# Mutating a nanobody against a RelE/ParE family toxin

The target is a type II toxin-antitoxin system RelE/ParE family toxin.

Target sequence: MAVYTTKLFDKKLKSEIFSDTYLCEIAHEVMNGRFEGDLGGGVIKKRIALNAGKSAGARTIIFFKLGSNLFFADGWKKNQVRKGVKEIQDDELAVYKDIAGDLLQLTVQQIAQLVKVKELREVKCNDCKD

Starting nanobody, numbered sequentially along its chain: QVQLVESGGGLVQPGGSLRLSCAASGFTFSDYAMTWVRQAPGKGPEWIAVIQKSGNSLRTDSTKGRFTISRDNAKNTLYLQMTSLKPEDTALYYCAKLFLLFFSFDYRGPGTQVTVSS

Predicted complex (target, then binder):
Amino acid sequence: MAVYTTKLFDKKLKSEIFSDTYLCEIAHEVMNGRFEGDLGGGVIKKRIALNAGKSAGARTIIFFKLGSNLFFADGWKKNQVRKGVKEIQDDELAVYKDIAGDLLQLTVQQIAQLVKVKELREVKCNDCKD
Amino acid sequence: QVQLVESGGGLVQPGGSLRLSCAASGFTFSDYAMTWVRQAPGKGPEWIAVIQKSGNSLRTDSTKGRFTISRDNAKNTLYLQMTSLKPEDTALYYCAKLFLLFFSFDYRGPGTQVTVSS
Repeated sequence: MAVYTTKLFDKKLKSEIFSDTYLCEIAHEVMNGRFEGDLGGGVIKKRIALNAGKSAGARTIIFFKLGSNLFFADGWKKNQVRKGVKEIQDDELAVYKDIAGDLLQLTVQQIAQLVKVKELREVKCNDCKD
Repeated sequence: QVQLVESGGGLVQPGGSLRLSCAASGFTFSDYAMTWVRQAPGKGPEWIAVIQKSGNSLRTDSTKGRFTISRDNAKNTLYLQMTSLKPEDTALYYCAKLFLLFFSFDYRGPGTQVTVSS
């Protein structure tokens, strides 16, 4: 099992994340069933901390099923969500499920092609080694 | 060979409407997600909307309620219906074929100019 980020996740949050080591810790938590929401279809909502030194955190969308690779797919800062408004709209969730269905079924060769063209980035996880 | 050709741009007054079209050829249109992107002078590209092969779609907050993405797989055509146009919507609008994920594209069209001016 390997850990990846999407181009979208990196664009939105990579500069706000302490390190790839932190992403590996989050991936490990999710693989052990520790997350804030199972949205169905392999779509998981997970809270993360940001490196800005502020109390504000972020939410991330992770694509994962038991026995699959794990993908950090999207995210947003907590302070971008208004009180009483859904964090994820129904149309957004439907799109996430479509993409998760595609990503979670990729072969090793297909993933390698996506990494080569920078659609995906592999997160090298020392703590997840073996 | 992949080809994307946008049309339907032009000069329109604030509050007006336009429907952009993107004619696609050289690939199996129904197998791919498609997107609209705009670029105003002196600014970077801005994602407008994406539509999956399923027909499920997503759009940016800045155009929510005013712009609608759609597709007609029988005609190999992508659409952007724009209403309540503002001067801030002035940009080059282009469509793109997504590779696998809704924010990464491997081909784009040359674009169609939309100018909103009183």

All structures and binding outcomes here are computer predictions, not measurements.

## S54L, L58I and S104G

Q: How does the S54L/L58I/S104G mutant compare with the starting nanobody in predicted affinity?

A: It falls short, so the start remains the working design. In the nanobody's CDR2 loop, S54 hydrogen-bonds to target D98 and L58 rests against target E92, while S104 in CDR3 hydrogen-bonds to target E119. Neither serine's replacement can make a side-chain hydrogen bond, which may matter, but the mutant cannot be placed reliably on the target.

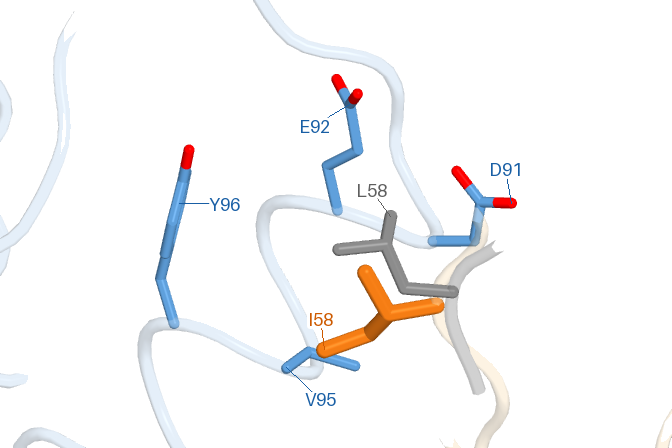
L58I overlaid on the earlier pose, with the old side chain gray, the new one orange and target D91, E92, V95 and Y96 blue. Only one of the repeated predictions is pictured each time, with dashes for its possible hydrogen bonds; some don't hold up in repeat predictions, and the text doesn't count them.

## N56L and S104Y

Q: Does the N56L/S104Y mutant gain or lose affinity?

A: It is predicted to lose affinity and is dropped. Nanobody N56, in CDR2, lies against target A94 and hydrogen-bonds to target D98. Leucine cannot supply that bond, and tyrosine may be too bulky beside target E119. With the mutant's binding position uncertain, both explanations are inferences.

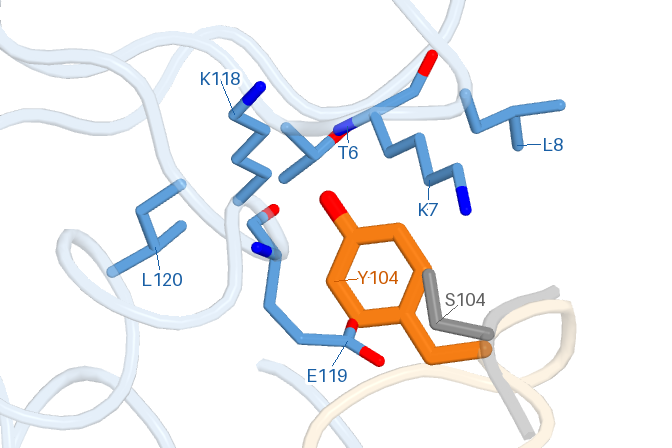
S104Y overlaid on the earlier pose, near target K7, L8 and E119.

## Q52I, L58A and L101P

Q: Would Q52I, L58A and L101P together count as affinity maturation?

A: No, they erode predicted affinity, and the start stays. Nanobody Q52 contacts target V95 and D98, L58 contacts target E92, and L101 meets target L103. Losing a polar group and shortening a leucine could loosen CDR2's hold on the target helix, though no dependable structure emerges to show it.

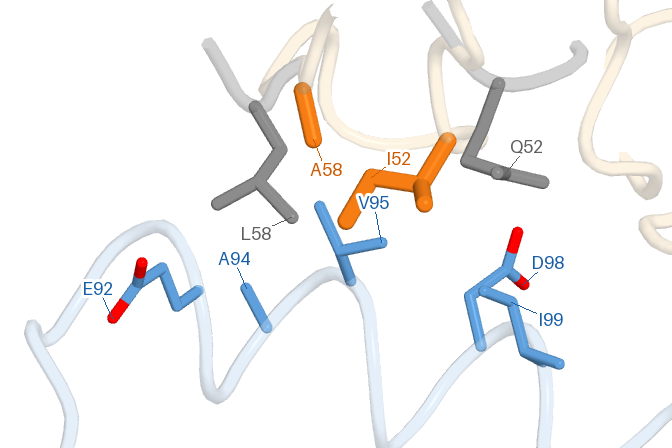
Q52I and L58A with target E92, V95 and D98.

## Q52T and F103M

Q: How does Q52T/F103M measure up against the working design?

A: It outperforms it in predicted affinity and becomes the new working design. Nanobody T52 keeps glutamine's contacts with target V95 and D98 and adds a hydrogen bond to D98. Threonine's methyl and hydroxyl plausibly suit this pairing of a greasy residue and an acid.

In CDR3, M103 gives up phenylalanine's contact with target L8 and finds no stable partner, while L101 gains contact with target I99. Neither mutation can be credited alone.

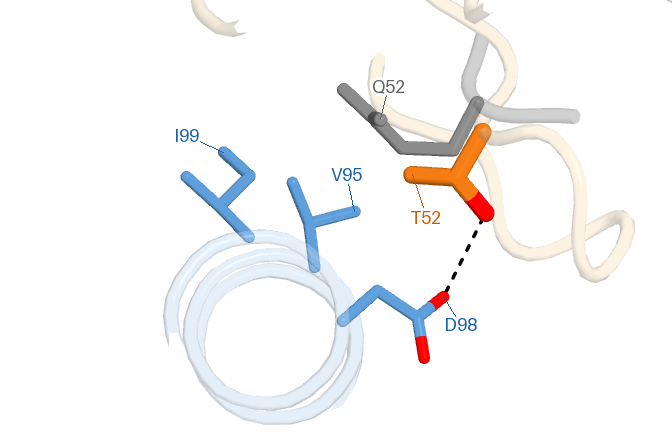
Q52T with target V95, D98 and I99.

## S54H, L58V and M103I

Q: Is affinity gained or lost with S54H, L58V and M103I?

A: Neither; predicted affinity is about unchanged, and the mutations are not kept. Where nanobody S54 now only grazes target D98, H54 rests against it and hydrogen-bonds to target D102. V58 preserves leucine's contacts with target D91, E92 and V95, and I103 brushes target L8. Losses elsewhere may offset the gains: nanobody L100 leaves target L114, and S104 sits less snugly on target E119.

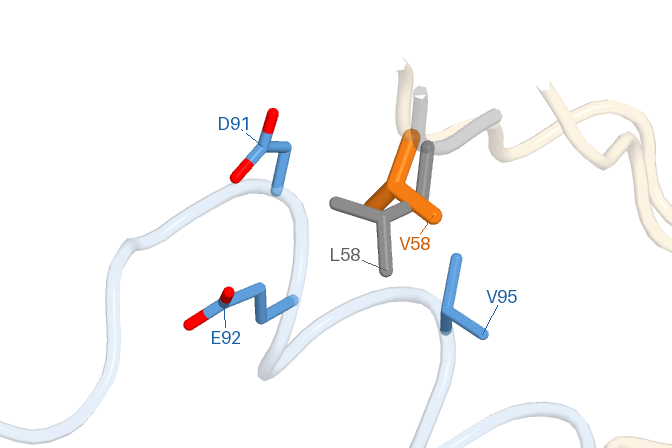
L58V with target D91, E92 and V95.

## K53Y and S104K

Q: Is K53Y/S104K an affinity-maturing change?

A: No, it sharply erodes predicted affinity and is discarded. Nanobody K53 forms a salt bridge with target D102 that tyrosine cannot replace. Lysine at 104 might seem a natural partner for target E119, but it is much longer than serine, and target lysines lie nearby. No reliable pose is available to separate these possible costs.

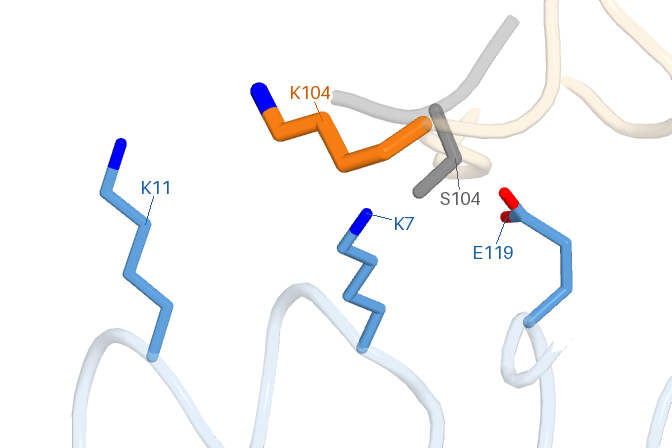
S104K overlaid on the earlier pose, near target K7, K11 and E119.

## S57R and M103Q

Q: Where does S57R/M103Q stand relative to the working design?

A: It falls short in predicted affinity and is set aside. Nanobody S57 only skims target D91 and V95, and M103 has no steady partner. The mutant has no convincing placement, and these sparse original contacts do not explain the loss.

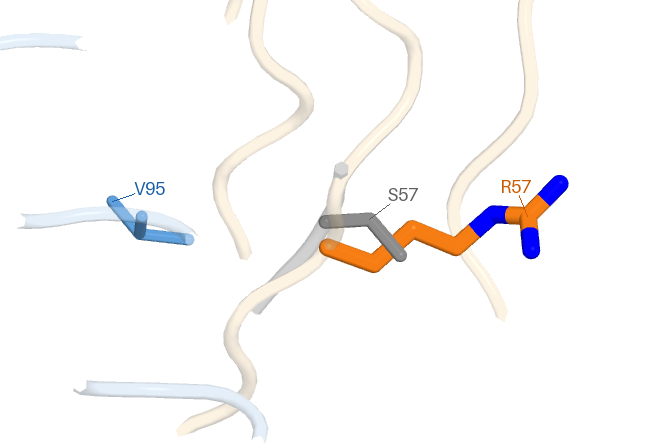
S57R with target V95.

## D31S, S54R and L101P

Q: Does the D31S/S54R/L101P mutant gain or lose affinity?

A: It gains a great deal of predicted affinity and becomes the working design. Nanobody R54 replaces a glancing contact with salt bridges to target D98 and D102, plus a hydrogen bond to the D98 backbone. Arginine's long, positive side chain seems well suited to spanning acids a helical turn apart.

Nanobody position 101 trades contact with target T6 for V95 while keeping I99, and proline may also stiffen CDR3. Nearby, M103 settles against target L114 and E119, and S104 exchanges close packing for a backbone hydrogen bond to E119. Position 31, in CDR1, makes no lasting contact before or after. How the gain divides among the mutations is unknown.

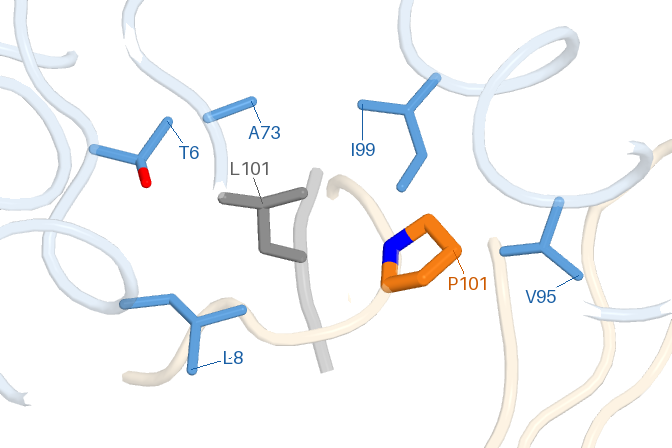
L101P with target T6, L8, V95 and I99.

## S57Y, P101Y and S104R

Q: Would S57Y, P101Y and S104R mature affinity?

A: No, predicted affinity erodes badly, and the working design stands. Nanobody Y57 stays peripheral, as serine was. Y101 keeps target I99 and hydrogen-bonds to target D102 but leaves V95. R104 touches target E119 without serine's hydrogen bonds to it and to target K7.

The whole nanobody shifts, and R54 loses its bond to the target backbone, L100 its contact with target D102, and M103 its contact with target L114. The larger side chains may be forcing a poorer fit.

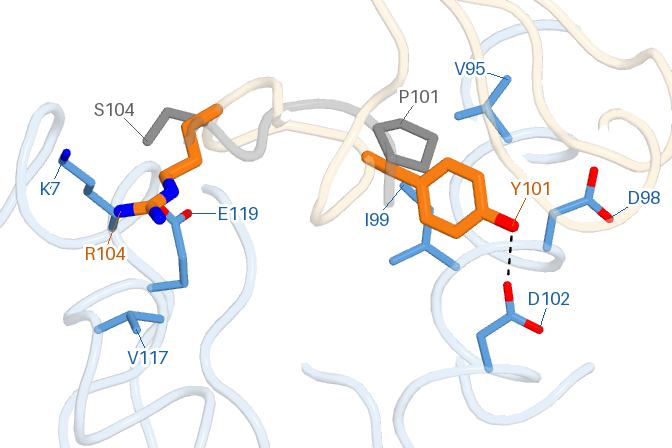
P101Y and S104R with target K7, V95, I99, D102 and E119.

## N56R and M103K

Q: How does N56R/M103K compare with the working design?

A: It falls far short in predicted affinity and is not kept. Nanobody N56 hydrogen-bonds to target D98, and M103 lies against target L114 and E119. Positive charges near those acids sound attractive, yet the mutant finds no clear binding position. Arginine may overfill asparagine's space, and lysine's charge may be unwelcome beside target L114.

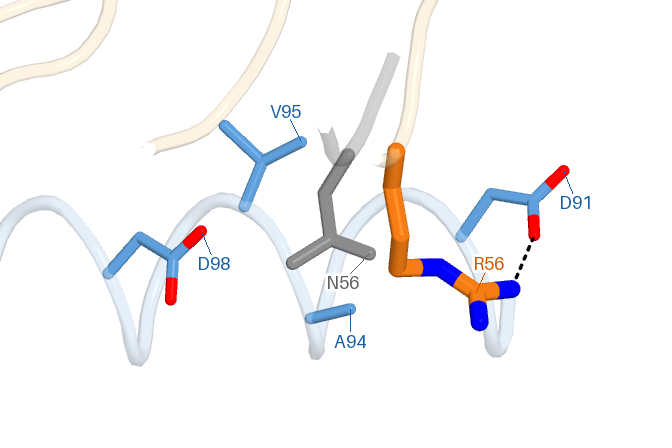
N56R with target D91, A94, V95 and D98.

## S57R and L100N

Q: Does affinity rise or fall with S57R and L100N?

A: It is predicted to fall steeply, so both are dropped. Nanobody R57, like serine, hardly reaches target D91 and V95. L100 lies against target D102 and L103, whereas N100 contacts target I99 instead. Nanobody F102 picks up target Y96, but L58 and P101 both lose target V95. Poorer hydrophobic packing is a plausible cause.

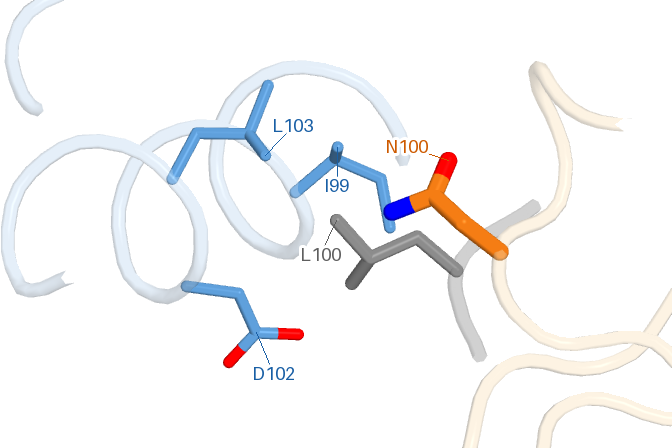
L100N with target I99, D102 and L103.

## R54S, M103G and F105E

Q: Does R54S/M103G/F105E qualify as affinity maturation?

A: No, predicted affinity stays about flat, and the working design is retained. Nanobody S54 gives up arginine's salt bridges to target D98 and D102, G103 keeps only a faint touch on target E119, and position 105 has no stable contact either way. Nanobody L100 also loses target D102, and P101 loses target V95.

Nanobody F99 gains target V117 and E119, which may compensate, but the contacts do not fully explain the tie. The R54 salt bridges appear dispensable in this combination.

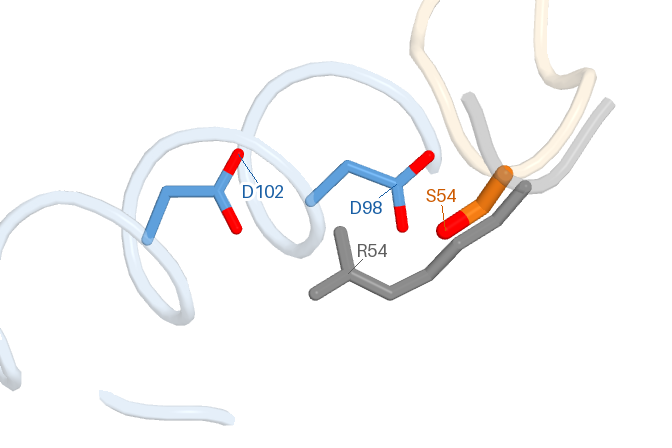
R54S with target D98 and D102.

## N56D, F99R and S104P

Q: How does N56D/F99R/S104P fare against the working design?

A: Its predicted affinity falls far short, and it is discarded. No trustworthy pose emerges, but each mutation has a possible cost. N56D puts a negative charge beside target D98, F99R brings a charge to hydrophobic target L106 and L114, and S104P removes the hydroxyl and backbone NH from a residue that hydrogen-bonds to target K7 and E119.

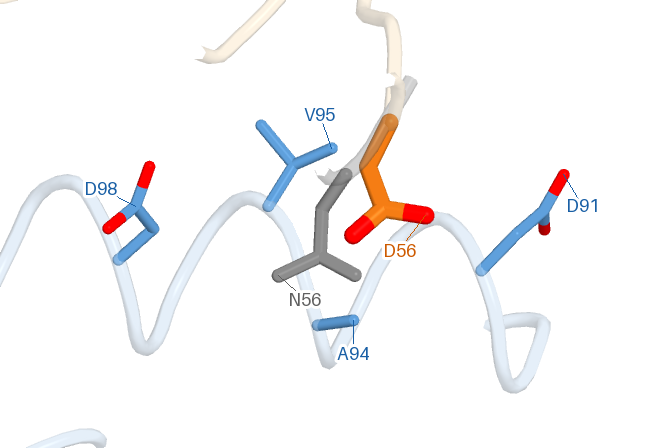
N56D with target D91, A94, V95 and D98.

## K53N, R54K and S104R

Q: Does the K53N/R54K/S104R mutant gain or lose affinity?

A: It loses predicted affinity by a wide margin and is not adopted. Nanobody N53 only grazes target D102, and K54 touches target D98 without forming a salt bridge. R104 lies against target V117 and E119 but lacks serine's hydrogen bonds. Nanobody P101 also loses target V95, and M103 loses target L114. Weakening both loops at once probably accounts for the drop.

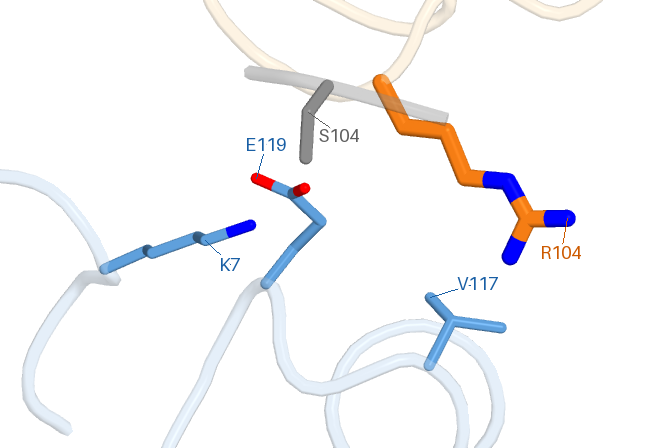
S104R with target K7, V117 and E119.

## K53D, N56M and M103W

Q: Would K53D, N56M and M103W be considered affinity-maturing?

A: No, they severely erode predicted affinity and are left behind. K53D turns the partner of target D102 into a like charge, N56M removes the amide that bonds to target D98, and M103W adds bulk beside target L114 and E119. Any of these could contribute, as the mutant's binding mode is unresolved.

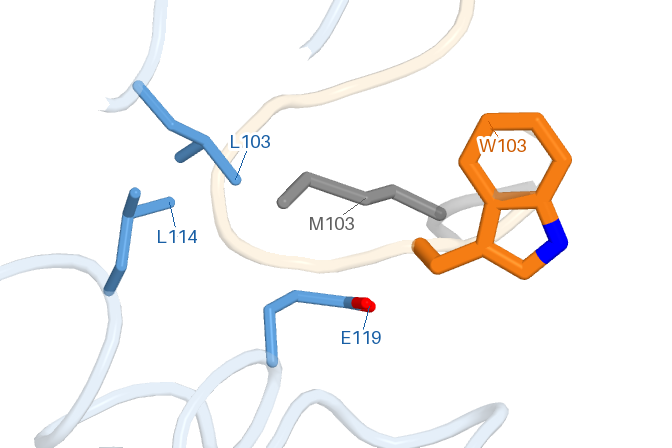
M103W overlaid on the earlier pose, near target L103, L114 and E119.

## T52I, R54S and M103F

Q: How does T52I/R54S/M103F compare with the working design?

A: It trails far behind in predicted affinity and is dropped. T52I removes a hydroxyl that bonds to target D98, R54S removes salt bridges, and M103F puts a rigid ring where methionine meets target L114 and E119. R54S also appears in the earlier tie, which casts suspicion on its companions or the combination, though the modelled complex is too uncertain to tell.

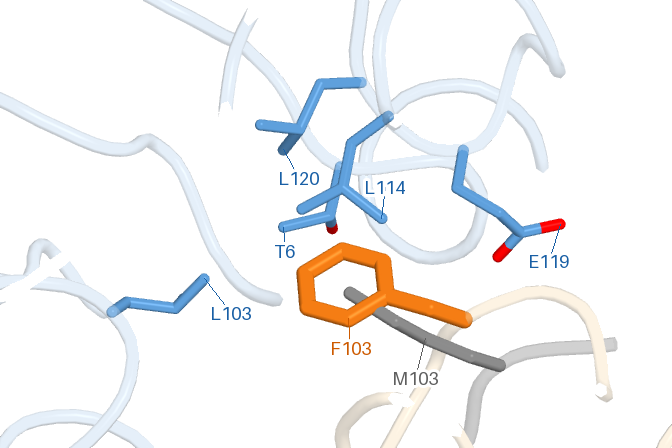
M103F with target T6, L103, L114 and E119.

## N56Y, L58E and L100F

Q: Is affinity gained or lost with N56Y, L58E and L100F?

A: A large loss is predicted, so the working design stays. L58E introduces an acid where leucine meets target D91, E92 and V95, inviting repulsion. N56Y replaces a compact partner of target D98, and L100F enlarges the residue against target D102 and L103. Without a dependable pose, repulsion and crowding remain guesses.

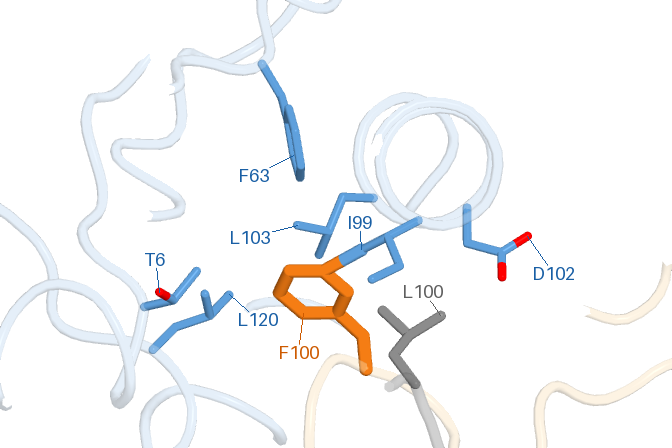
L100F with target I99, D102 and L103.

## T52R and R54Y

Q: Does T52R/R54Y mature affinity?

A: No, it greatly erodes predicted affinity and is not kept. Arginine may be too large for the spot where nanobody T52 meets target V95 and D98, and tyrosine cannot reproduce the salt bridges from R54 to target D98 and D102. The mutant's own contacts cannot be established.

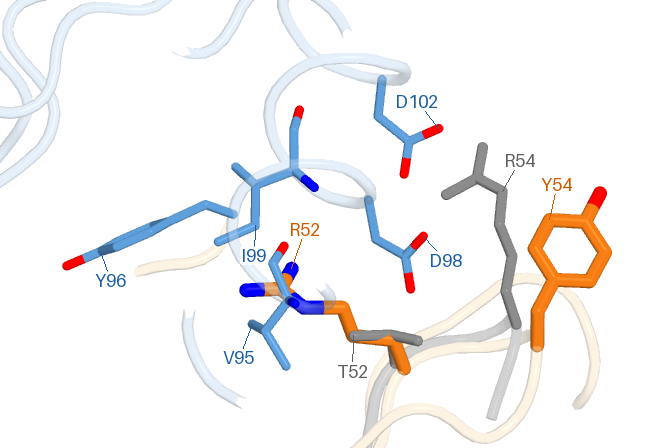
T52R and R54Y overlaid on the earlier pose, near target V95, D98 and D102.

## The resulting design

The best design carries D31S, Q52T, S54R, L101P and F103M. Its predicted binding is far better than the start's, with moderate confidence in the modelled interface.

Final sequence: QVQLVESGGGLVQPGGSLRLSCAASGFTFSSYAMTWVRQAPGKGPEWIAVITKRGNSLRTDSTKGRFTISRDNAKNTLYLQMTSLKPEDTALYYCAKLFLPFMSFDYRGPGTQVTVSS

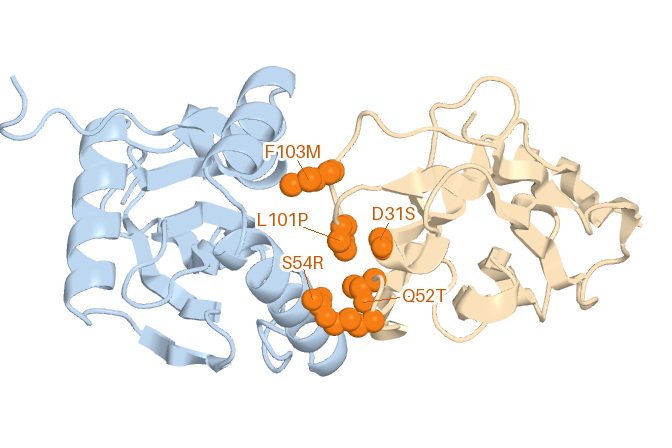
The whole final complex, with the target pale blue, the nanobody pale orange and side chains that differ from the start as orange spheres.

## What this target wants from a binder

The predictions favor polar and positive CDR2 side chains facing target D98 and D102: a small hydroxyl-bearing threonine at 52, lysine at 53 and asparagine at 56. Arginine at 54 reaches both acids, although serine serves in one combination. At 58, leucine or valine covers target D91, E92 and V95.

In CDR3, they favor a hydrophobic stretch, F99, L100, P101 and F102, against target L8, V95, I99, L103, L106 and L114. Nanobody position 103 seems more tolerant, while a small serine at 104 supplies hydrogen bonds to target K7 and E119.

The predictions disfavor every mutant that replaces nanobody K53, N56 or S104, along with those placing acids opposite the acidic helix or polar residues at 99 or 100. Extra positive charge alone is no guarantee of a gain. Because the mutations always come in groups, these preferences are inferred from combinations.